Designing a minibinder against a DUF4286 family protein

The target is a DUF4286 family protein from Alphaproteobacteria.

Target sequence: MAEYKLLVLSNPVDGQDEEFNHWYDTVHLPDVLAVDGVVGAERFRLLSGDRWRYLAIYSLECDDPASVEAELMARAGTERMQMSAAFNLSDFFMGSAQSLAPYRPA

Starting binder sequence: NELTEEHIEFVELLAEDVPELSKEELLELLEEKSAEEISERIQELAAQGKMRQAMAIFKILMMKRGGQVALETSDGRVYVREFPPMNQ

Predicted structure:
Amino acid sequence: MAEYKLLVLSNPVDGQDEEFNHWYDTVHLPDVLAVDGVVGAERFRLLSGDRWRYLAIYSLECDDPASVEAELMARAGTERMQMSAAFNLSDFFMGSAQSLAPYRPA
Amino acid sequence: NELTEEHIEFVELLAEDVPELSKEELLELLEEKSAEEISERIQELAAQGKMRQAMAIFKILMMKRGGQVALETSDGRVYVREFPPMNQ
């Protein structure tokens, strides 16, 4: 078991931020947390840049983050992970990351 | 890159799982349409509330872009396949 982060940068369909955020917070986050290996989540609204409006960071504890990503993508659109029409499926990034070396000032 | 037997098998799984979409329509999208055209189809379906169809077309887009594509069918089986990129 190792620790990873899974990053999802996404945009709502134009004009649908309210539906997007409501679904994300009340339906999507619980469904993502139900996947084995997903142990935490935090969402952010981006304050700079113009490419992405929202970021979700998931904390993973697993042997293989690619397996967690595959499970998420397999469930998406099924009854176990219902997707909102407000989520722009053509306009998102998903990727996992491993910490290189945490830095803490002395 | 050319359509392979593995592409055809995966498209058959999608068409079985989402009967509103035909194998022929899905293969046409994969072989003959650009990533942008496929994306427009996804958005049209999502705007109509046809999310199961939109998600199936999204998997066609992922197959076209290349990489790992995963599908959970209604019987709970999970299929994971790796595809090379196709034309954009």
């Amino acid at each position: 078991m190792a620790e990873y982060k899974l990053l999802v940068l996404s945009n709502p369909v134009d004009g649908q931020d309210e539906e997007f955020n409501h679904w994300y917070d009340t339906v999507h986050l619980p469904d993502v947390l139900a996947v084995d290996g997903v142990v935490g989540a935090e969402r952010f609204r981006l304050l700079s840049g113009d490419r992405w409006r929202y970021l979700a960071i998931y904390s993973l504890e697993c042997d293989d983050p690619a397996s967690v990503e595959a499970e998420l993508m397999a469930r998406a659109g099924t009854e176990r992970m219902q997707m909102s029409a407000a989520f722009n499926l053509s306009d998102f990034f998903m990727g996992s990351a491993q910490s290189l070396a945490p830095y803490r000032p002395a | 890159n050319e359509l392979t037997e593995e592409h055809i098998e995966f498209v058959e799984l999608l068409a079985e799982d989402v009967p509103e979409l035909s194998k022929e329509e899905l293969l046409e999208l994969l072989e003959e349409k650009s990533a942008e055209e496929i994306s427009e189809r996804i958005q049209e379906l999502a705007a109509q509330g046809k999310m199961r169809q939109a998600m199936a077309i999204f998997k066609i887009l992922m197959m076209k872009r290349g990489g790992q594509v995963a599908l959970e069918t209604s019987d709970g089986r999970v299929y994971v396949r790796e595809f090379p990129p196709m034309n954009q």

All structures and effects on binding here are computed rather than measured, with each outcome reflecting how a structure prediction model rates the interface.

The first variant carries L71→W, in the binder's first strand, and its predicted binding is stronger than that of the starting design. Leucine only grazes target A74, and the much larger tryptophan does the same. Elsewhere, binder M55 stops packing against target G77 and M83. These contacts do not explain the gain. W71 is kept, and this variant becomes the reference, the design on which new variants are built and against which they are judged.

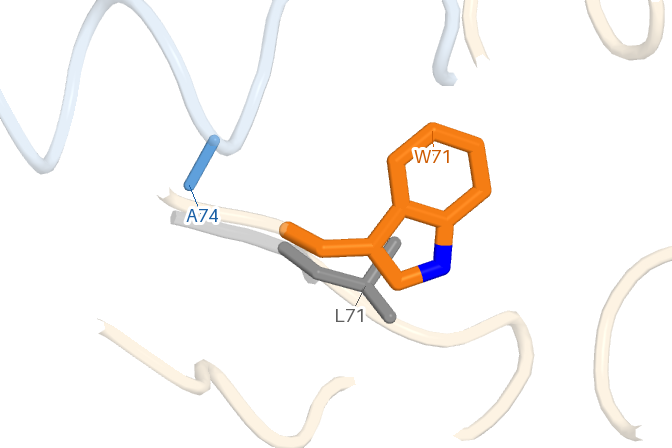
Binder L71→W beside target A74, with the old side chain in gray, the new one in orange and the target in blue. In every panel, a dashed line is a polar contact in that particular model; the text follows the consensus of the predictions, so the two can differ.

Combining S39→A and A46→S, both in the binder's third helix, leaves predicted binding about the same. Alanine at 39 has no hydroxyl, so a hydrogen bond to target S90 gives way to a faint contact. The more polar serine at 46 only brushes target A85, against which alanine packs. Neither interaction appears essential in this setting, and the reference stays.

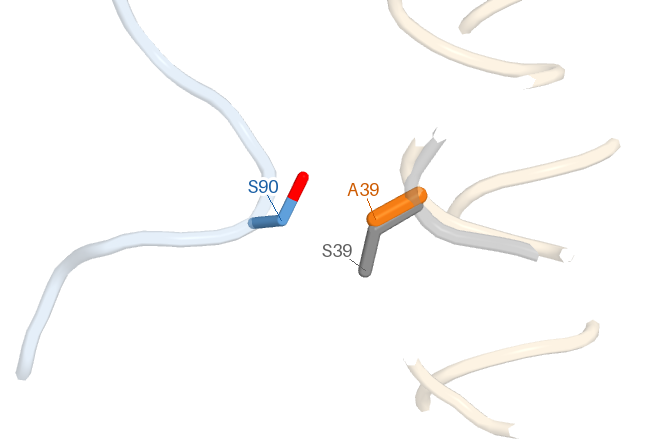
Binder S39→A beside target S90.

With R52→G in the fourth helix and V78→I in the second strand, the binder is inferior by the score. R52 lightly touches the target loop at A76, G77 and T78, while glycine has no lasting contact. Position 78 rests against target A74 with either side chain. The surroundings shift as well: binder M51 loses target S84, binder M55 regains target G77, and binder L61 and R65 reach target S90, the arginine through a hydrogen bond to its backbone. Glycine may loosen the helix, but this pair alone cannot show which substitution is responsible. Neither is kept.

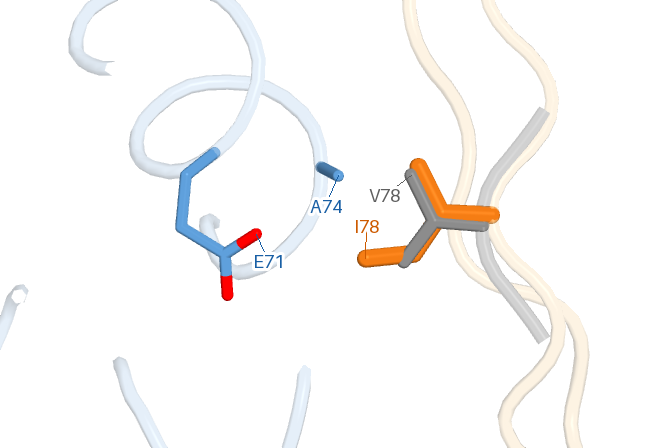
Binder V78→I with target E71 and A74.

Pairing V78→I with K59→Q, in the binder's fourth helix, gives no clear predicted change. The lysine donates a hydrogen bond to the backbone of target M73, whereas glutamine simply packs against that residue. Binder M62 loses its own contact with the same methionine, and I78 again lies against target A74. The hydrogen bond seems replaceable, perhaps because the new packing compensates. The reference is retained.

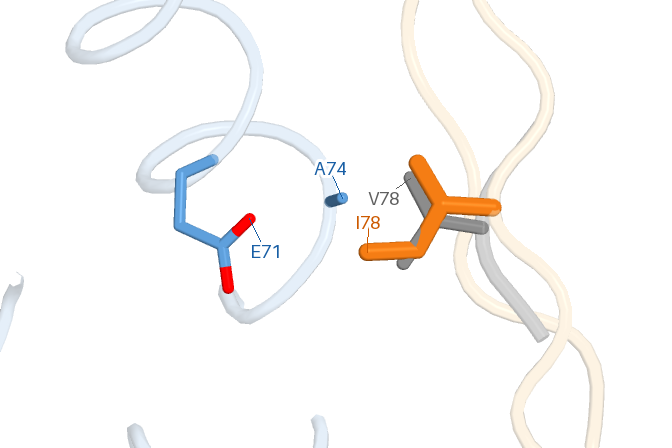
Target E71 and A74 around the binder substitution V78→I.

The next variant joins E2→R, in a loop at the binder's N terminus, with M55→V in the fourth helix, and the modelled interaction gets stronger. Position 2 has no stable contact with the target in either form. At 55, methionine lies against target A76 and L89, while the shorter valine sits against target G77. Binder L61 also comes to pack against target S90. A compact hydrophobic residue may fit well over glycine, which leaves its backbone exposed. However, the charge reversal at position 2 could act from a distance, so neither substitution can take the credit alone. Both join W71 in the new reference.

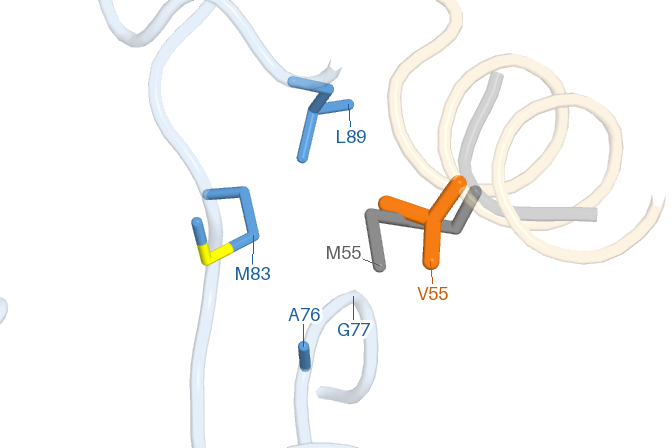
Binder M55→V among target A76, G77, M83 and L89.

On its own, Q68→L in the binder's first strand brings a predicted loss. Glutamine makes glancing contact with A66 and A70 on a target helix, and leucine holds on to neither. A polar amide may suit this edge of the interface better than a hydrophobic group with nothing to bury itself against. Q68 stays.

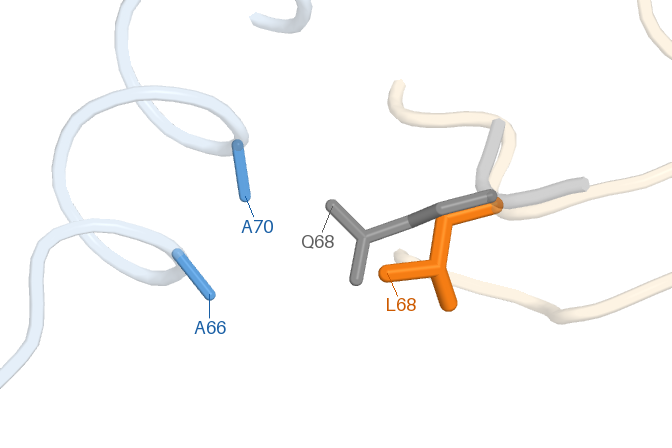
Binder Q68→L near target A66 and A70.

When Q68→L is accompanied by Q43→N, in the binder's third helix, predicted binding is far weaker. L68 again finds no steady partner. Glutamine at 43 skims target N88, but the shorter asparagine forms a hydrogen bond to target S90. Meanwhile, binder S39 loses its bond to that serine, and binder A46 no longer packs against target A85. Since the loss exceeds that of Q68→L alone, N43 probably adds a cost here, perhaps by shifting the helix along the target loop. A new hydrogen bond need not be a net benefit, and the pair is dropped.

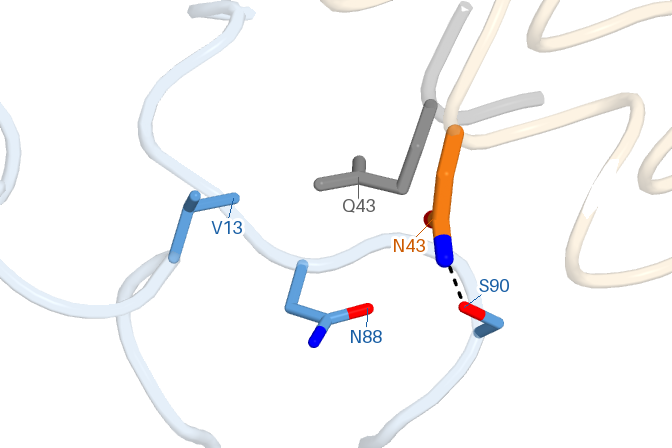
Binder Q43→N with target V13, N88 and S90.

A binder carrying both A46→S and Q68→L is inferior to the reference by the score. Serine trades the packing against target A85 for marginal contacts with target A85 and L89, and leucine again gives up target A66 and A70. Binder L61 also comes away from target S90. The outcome resembles that of Q68→L alone, so the leucine could account for it.

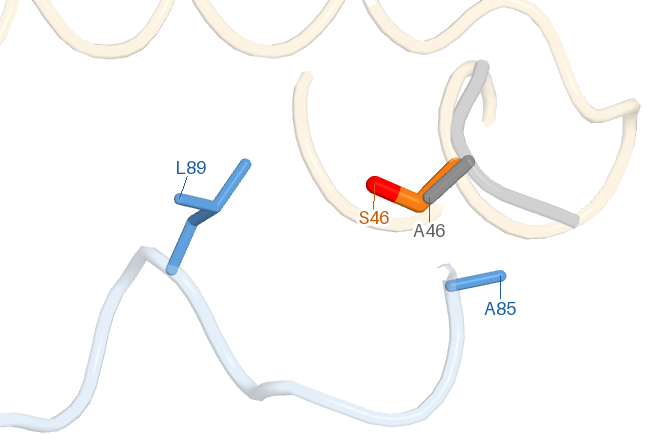
Binder A46→S beside target A85 and L89.

Tested alone, binder V78→I scores about level with the reference. Both β-branched side chains pack against target A74, and the extra carbon brings no evident advantage, while binder L61 loses its packing with target S90. Valine stays. This tolerance suggests that glycine caused the earlier loss with R52→G and V78→I, although the reference has changed since then.

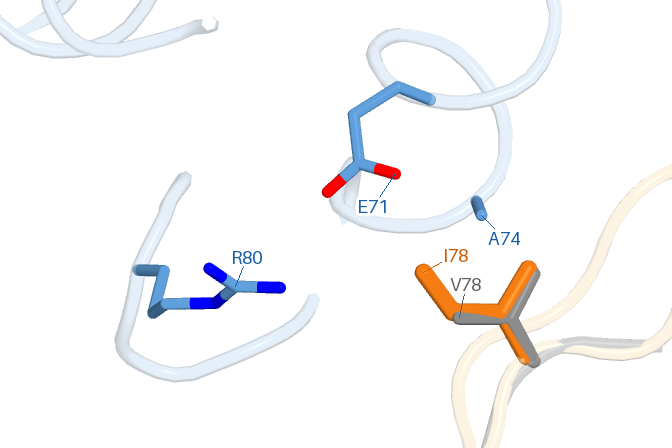
Binder V78→I with target E71, A74 and R80.

Putting S39→A together with Q68→L weakens the modelled interaction. The hydrogen bond from binder position 39 to target S90 fades to a slight touch, and binder position 68 lets go of the target helix. Because S39→A was tolerated in an earlier pair and Q68→L is unfavorable alone, leucine is again the likelier cause. Neither is carried forward.

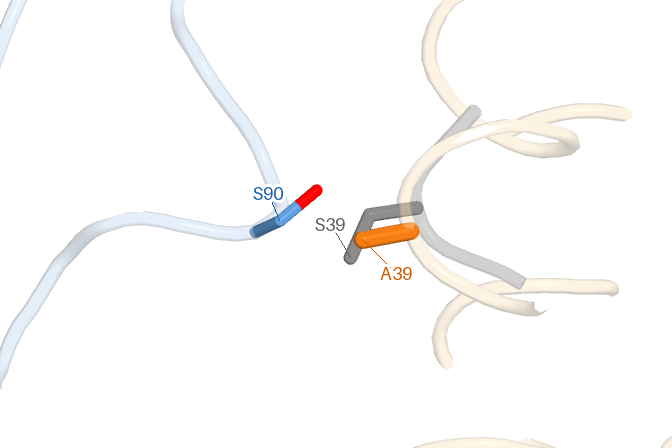
Target S90 next to the binder substitution S39→A.

With binder A46→S as the only substitution, predicted binding is essentially unchanged. Serine just reaches target A85 and L89, in place of alanine's closer packing against A85, and binder L61 slips off target S90. A small polar side chain is apparently acceptable here, which supports attributing the loss with A46→S and Q68→L to the leucine. The reference keeps alanine.

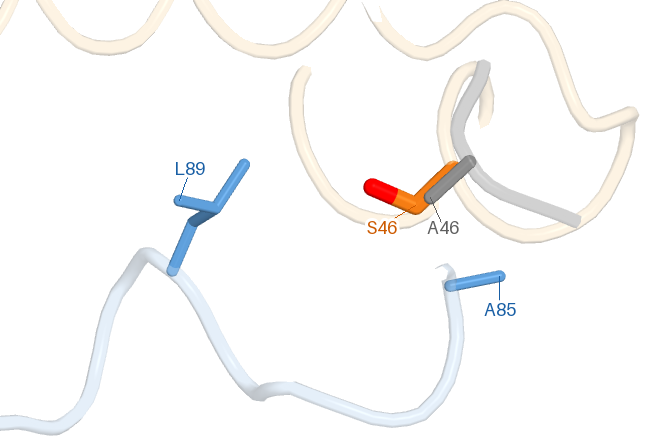
Target A85 and L89 around the binder substitution A46→S.

S39→Y, in the binder's third helix, gives weaker predicted binding. Tyrosine packs against target S90 where serine makes a hydrogen bond, and binder L61 loses contact with that same target residue. Other variants have shed each of these interactions without a clear penalty, so the bulk of the aromatic ring is the more plausible problem. Serine is retained.

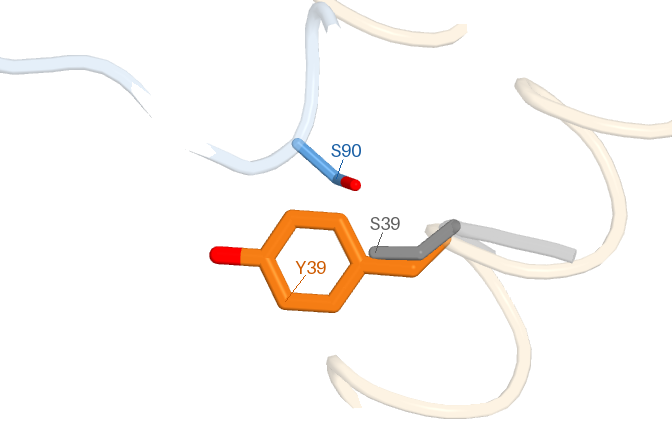
Binder S39→Y beside target S90.

Reversing a charge in the binder's first strand with E72→K produces a large predicted loss. The glutamate forms a salt bridge with target R80, packs against target A74 and T78, and shares a backbone-to-backbone hydrogen bond with A74, though it also lies near the negative charge of target E71. Lysine keeps both interactions with A74 and makes a salt bridge with target E71. However, it loses the T78 contact and places a positive charge near target R75 and R80. The two arginines appear to outweigh the one glutamate, which is why a new salt bridge must be judged along with all the charges around it. E72 stays.

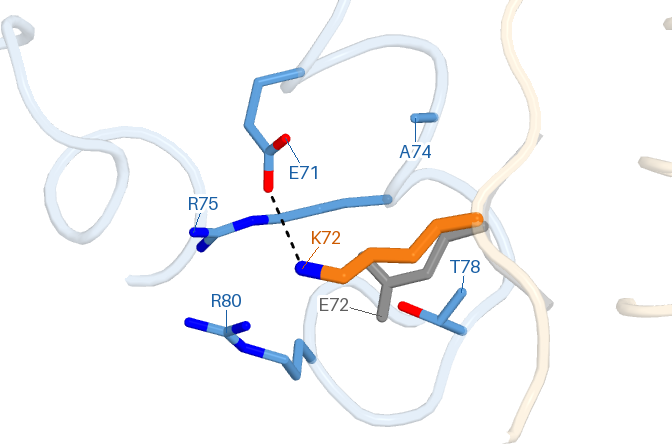
Binder E72→K among target E71, A74, R75, T78 and R80.

R52→K, in the binder's fourth helix, is far inferior by the score. Arginine brushes target A76, G77 and T78, whereas lysine only skims G77. Packing also disappears between binder E72 and target T78, and between binder L61 and target S90. Positive charge alone is evidently not enough. The longer reach and flat guanidinium group of arginine may help seat the target loop, which would also fit the result with glycine, but such light contacts do not fully explain so large an effect. Arginine is kept.

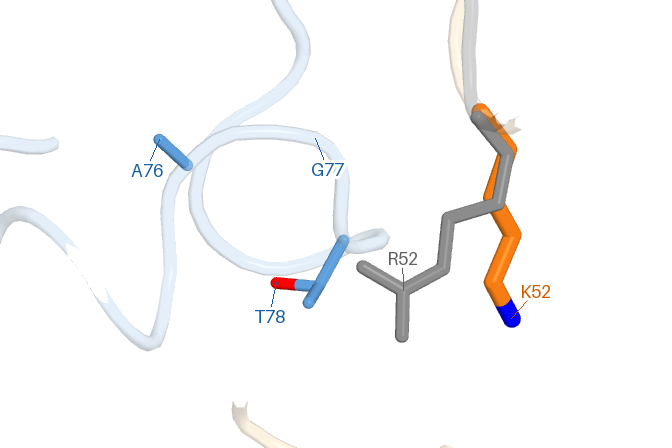
Binder R52→K beside target A76, G77 and T78.

With binder E72→V, the modelled interaction gets much weaker. Valine still packs against target A74 but loses the backbone hydrogen bond to it, along with the target T78 contact and the salt bridge to target R80. Nearby, binder A70 separates from target A70 and M73. A new hydrogen bond from binder Q43 to target N88 and new packing of binder V55 against target A76 do not compensate. Since both a neutral and a positive replacement fare badly, the glutamate probably makes a favorable contribution of its own, and it remains in the reference.

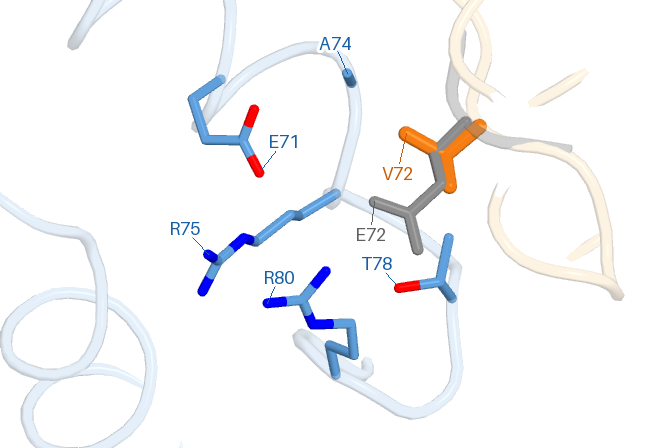
Binder E72→V among target E71, A74, R75, T78 and R80.

L14→I in the binder's first helix and M51→L in its fourth together give a predicted loss. Position 14 has no persistent target contact before or after. The flexible methionine at 51 extends along target M83, S84 and A85, while the shorter, branched leucine reaches only the latter two. Binder A46, L61 and A70 also lose their packing against target A85, S90 and M73, respectively. Reduced reach at 51 is a reasonable explanation, though an effect of I14 on the binder's fold cannot be excluded. Both substitutions are discarded.

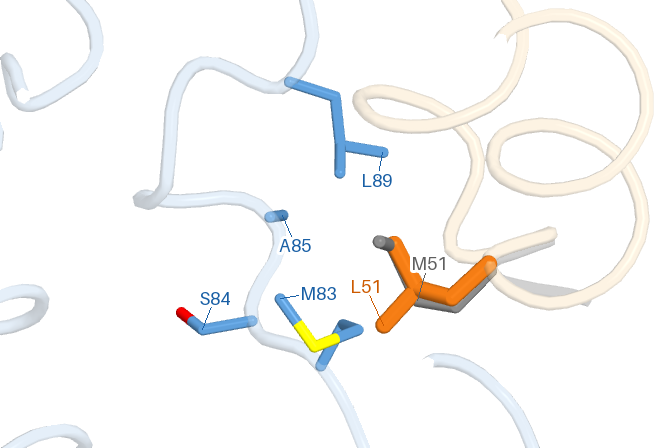
Binder M51→L with target M83, S84, A85 and L89.

For A46→V, in the binder's third helix, predicted binding is weaker. Valine packs against target A85 just as alanine does, but binder M51 loses its contact with target S84. Given that serine is tolerated, size is the likely issue, with the branched side chain perhaps crowding the place where binder M51 meets the target loop. Alanine stays.

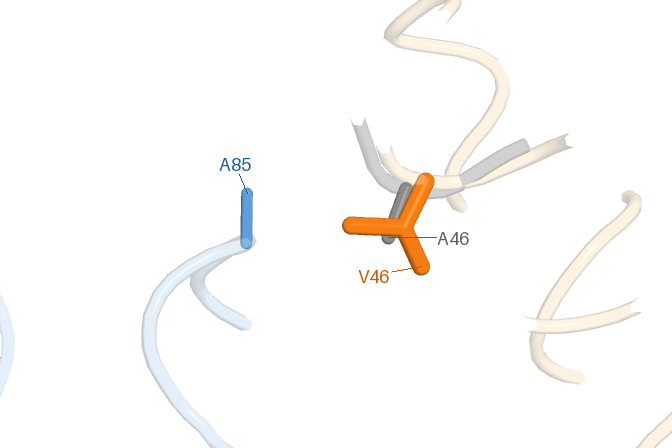
Binder A46→V beside target A85.

Combining F58→I in the binder's fourth helix with A70→Y in its first strand leads to a large predicted loss. In the reference, F58 lies against a hydrophobic cluster of target M73, L89 and F92, and binder A70 fits against target A70, M73 and A74. The variant cannot be placed on the target with confidence, so its contacts cannot be described. Removing the ring at 58 may leave a gap, and adding one at 70 may cause a clash, but the two effects cannot be separated. The reference stands.

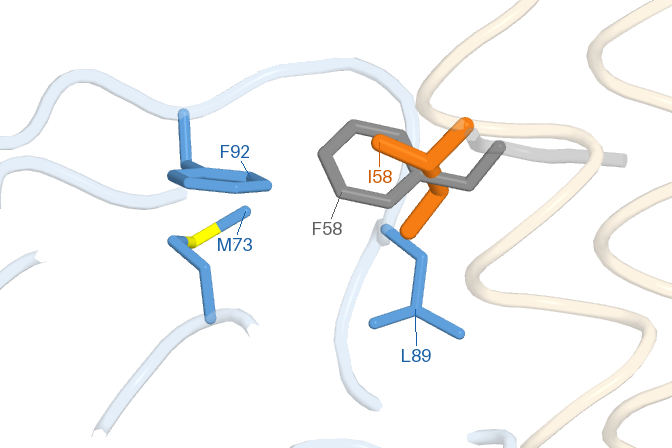
Binder F58→I with target M73, L89 and F92.

The best design overall carries E2→R, M55→V and L71→W. Its predicted binding is far stronger than that of the starting design, and its interface is modelled with confidence.

Final binder sequence: NRLTEEHIEFVELLAEDVPELSKEELLELLEEKSAEEISERIQELAAQGKMRQAVAIFKILMMKRGGQVAWETSDGRVYVREFPPMNQ

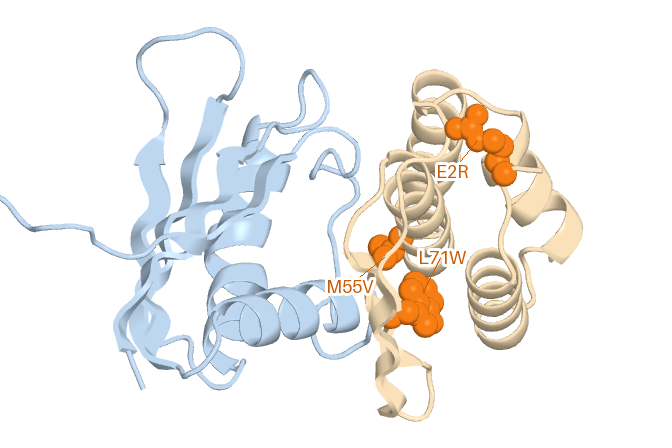
The whole final complex, with the target in pale blue, the binder in pale orange and the side chains from E2→R, M55→V and L71→W as orange spheres.

The predictions favor a binder that covers the target's hydrophobic surface around M73, L89 and F92. Binder F58 touches all three, supported by I42 and M62, while binder M51 lies along target M83 to A85. On the binder's strands, A70, V78 and V80 present compact nonpolar side chains to the target helix around A70 and A74. An aromatic ring at 58, a small residue at 70 and methionine at 51 are the safer choices, though the evidence comes only from paired substitutions. Tryptophan is favored at binder position 71 for reasons the contacts leave open, and valine at 55 is favored together with arginine at 2.

Around this core, the predictions favor a binder with glutamate at 72 facing target R80, arginine at 52 beside the target loop from A76 to T78, and glutamine at 68. Binder positions 39 and 46 suit small side chains such as serine or alanine, and K59→Q and V78→I appear tolerated. The choices to avoid are lysine or valine at 72, lysine and probably glycine at 52, leucine at 68, probably asparagine at 43, added bulk at 39 or 46, and the combination of F58→I with A70→Y.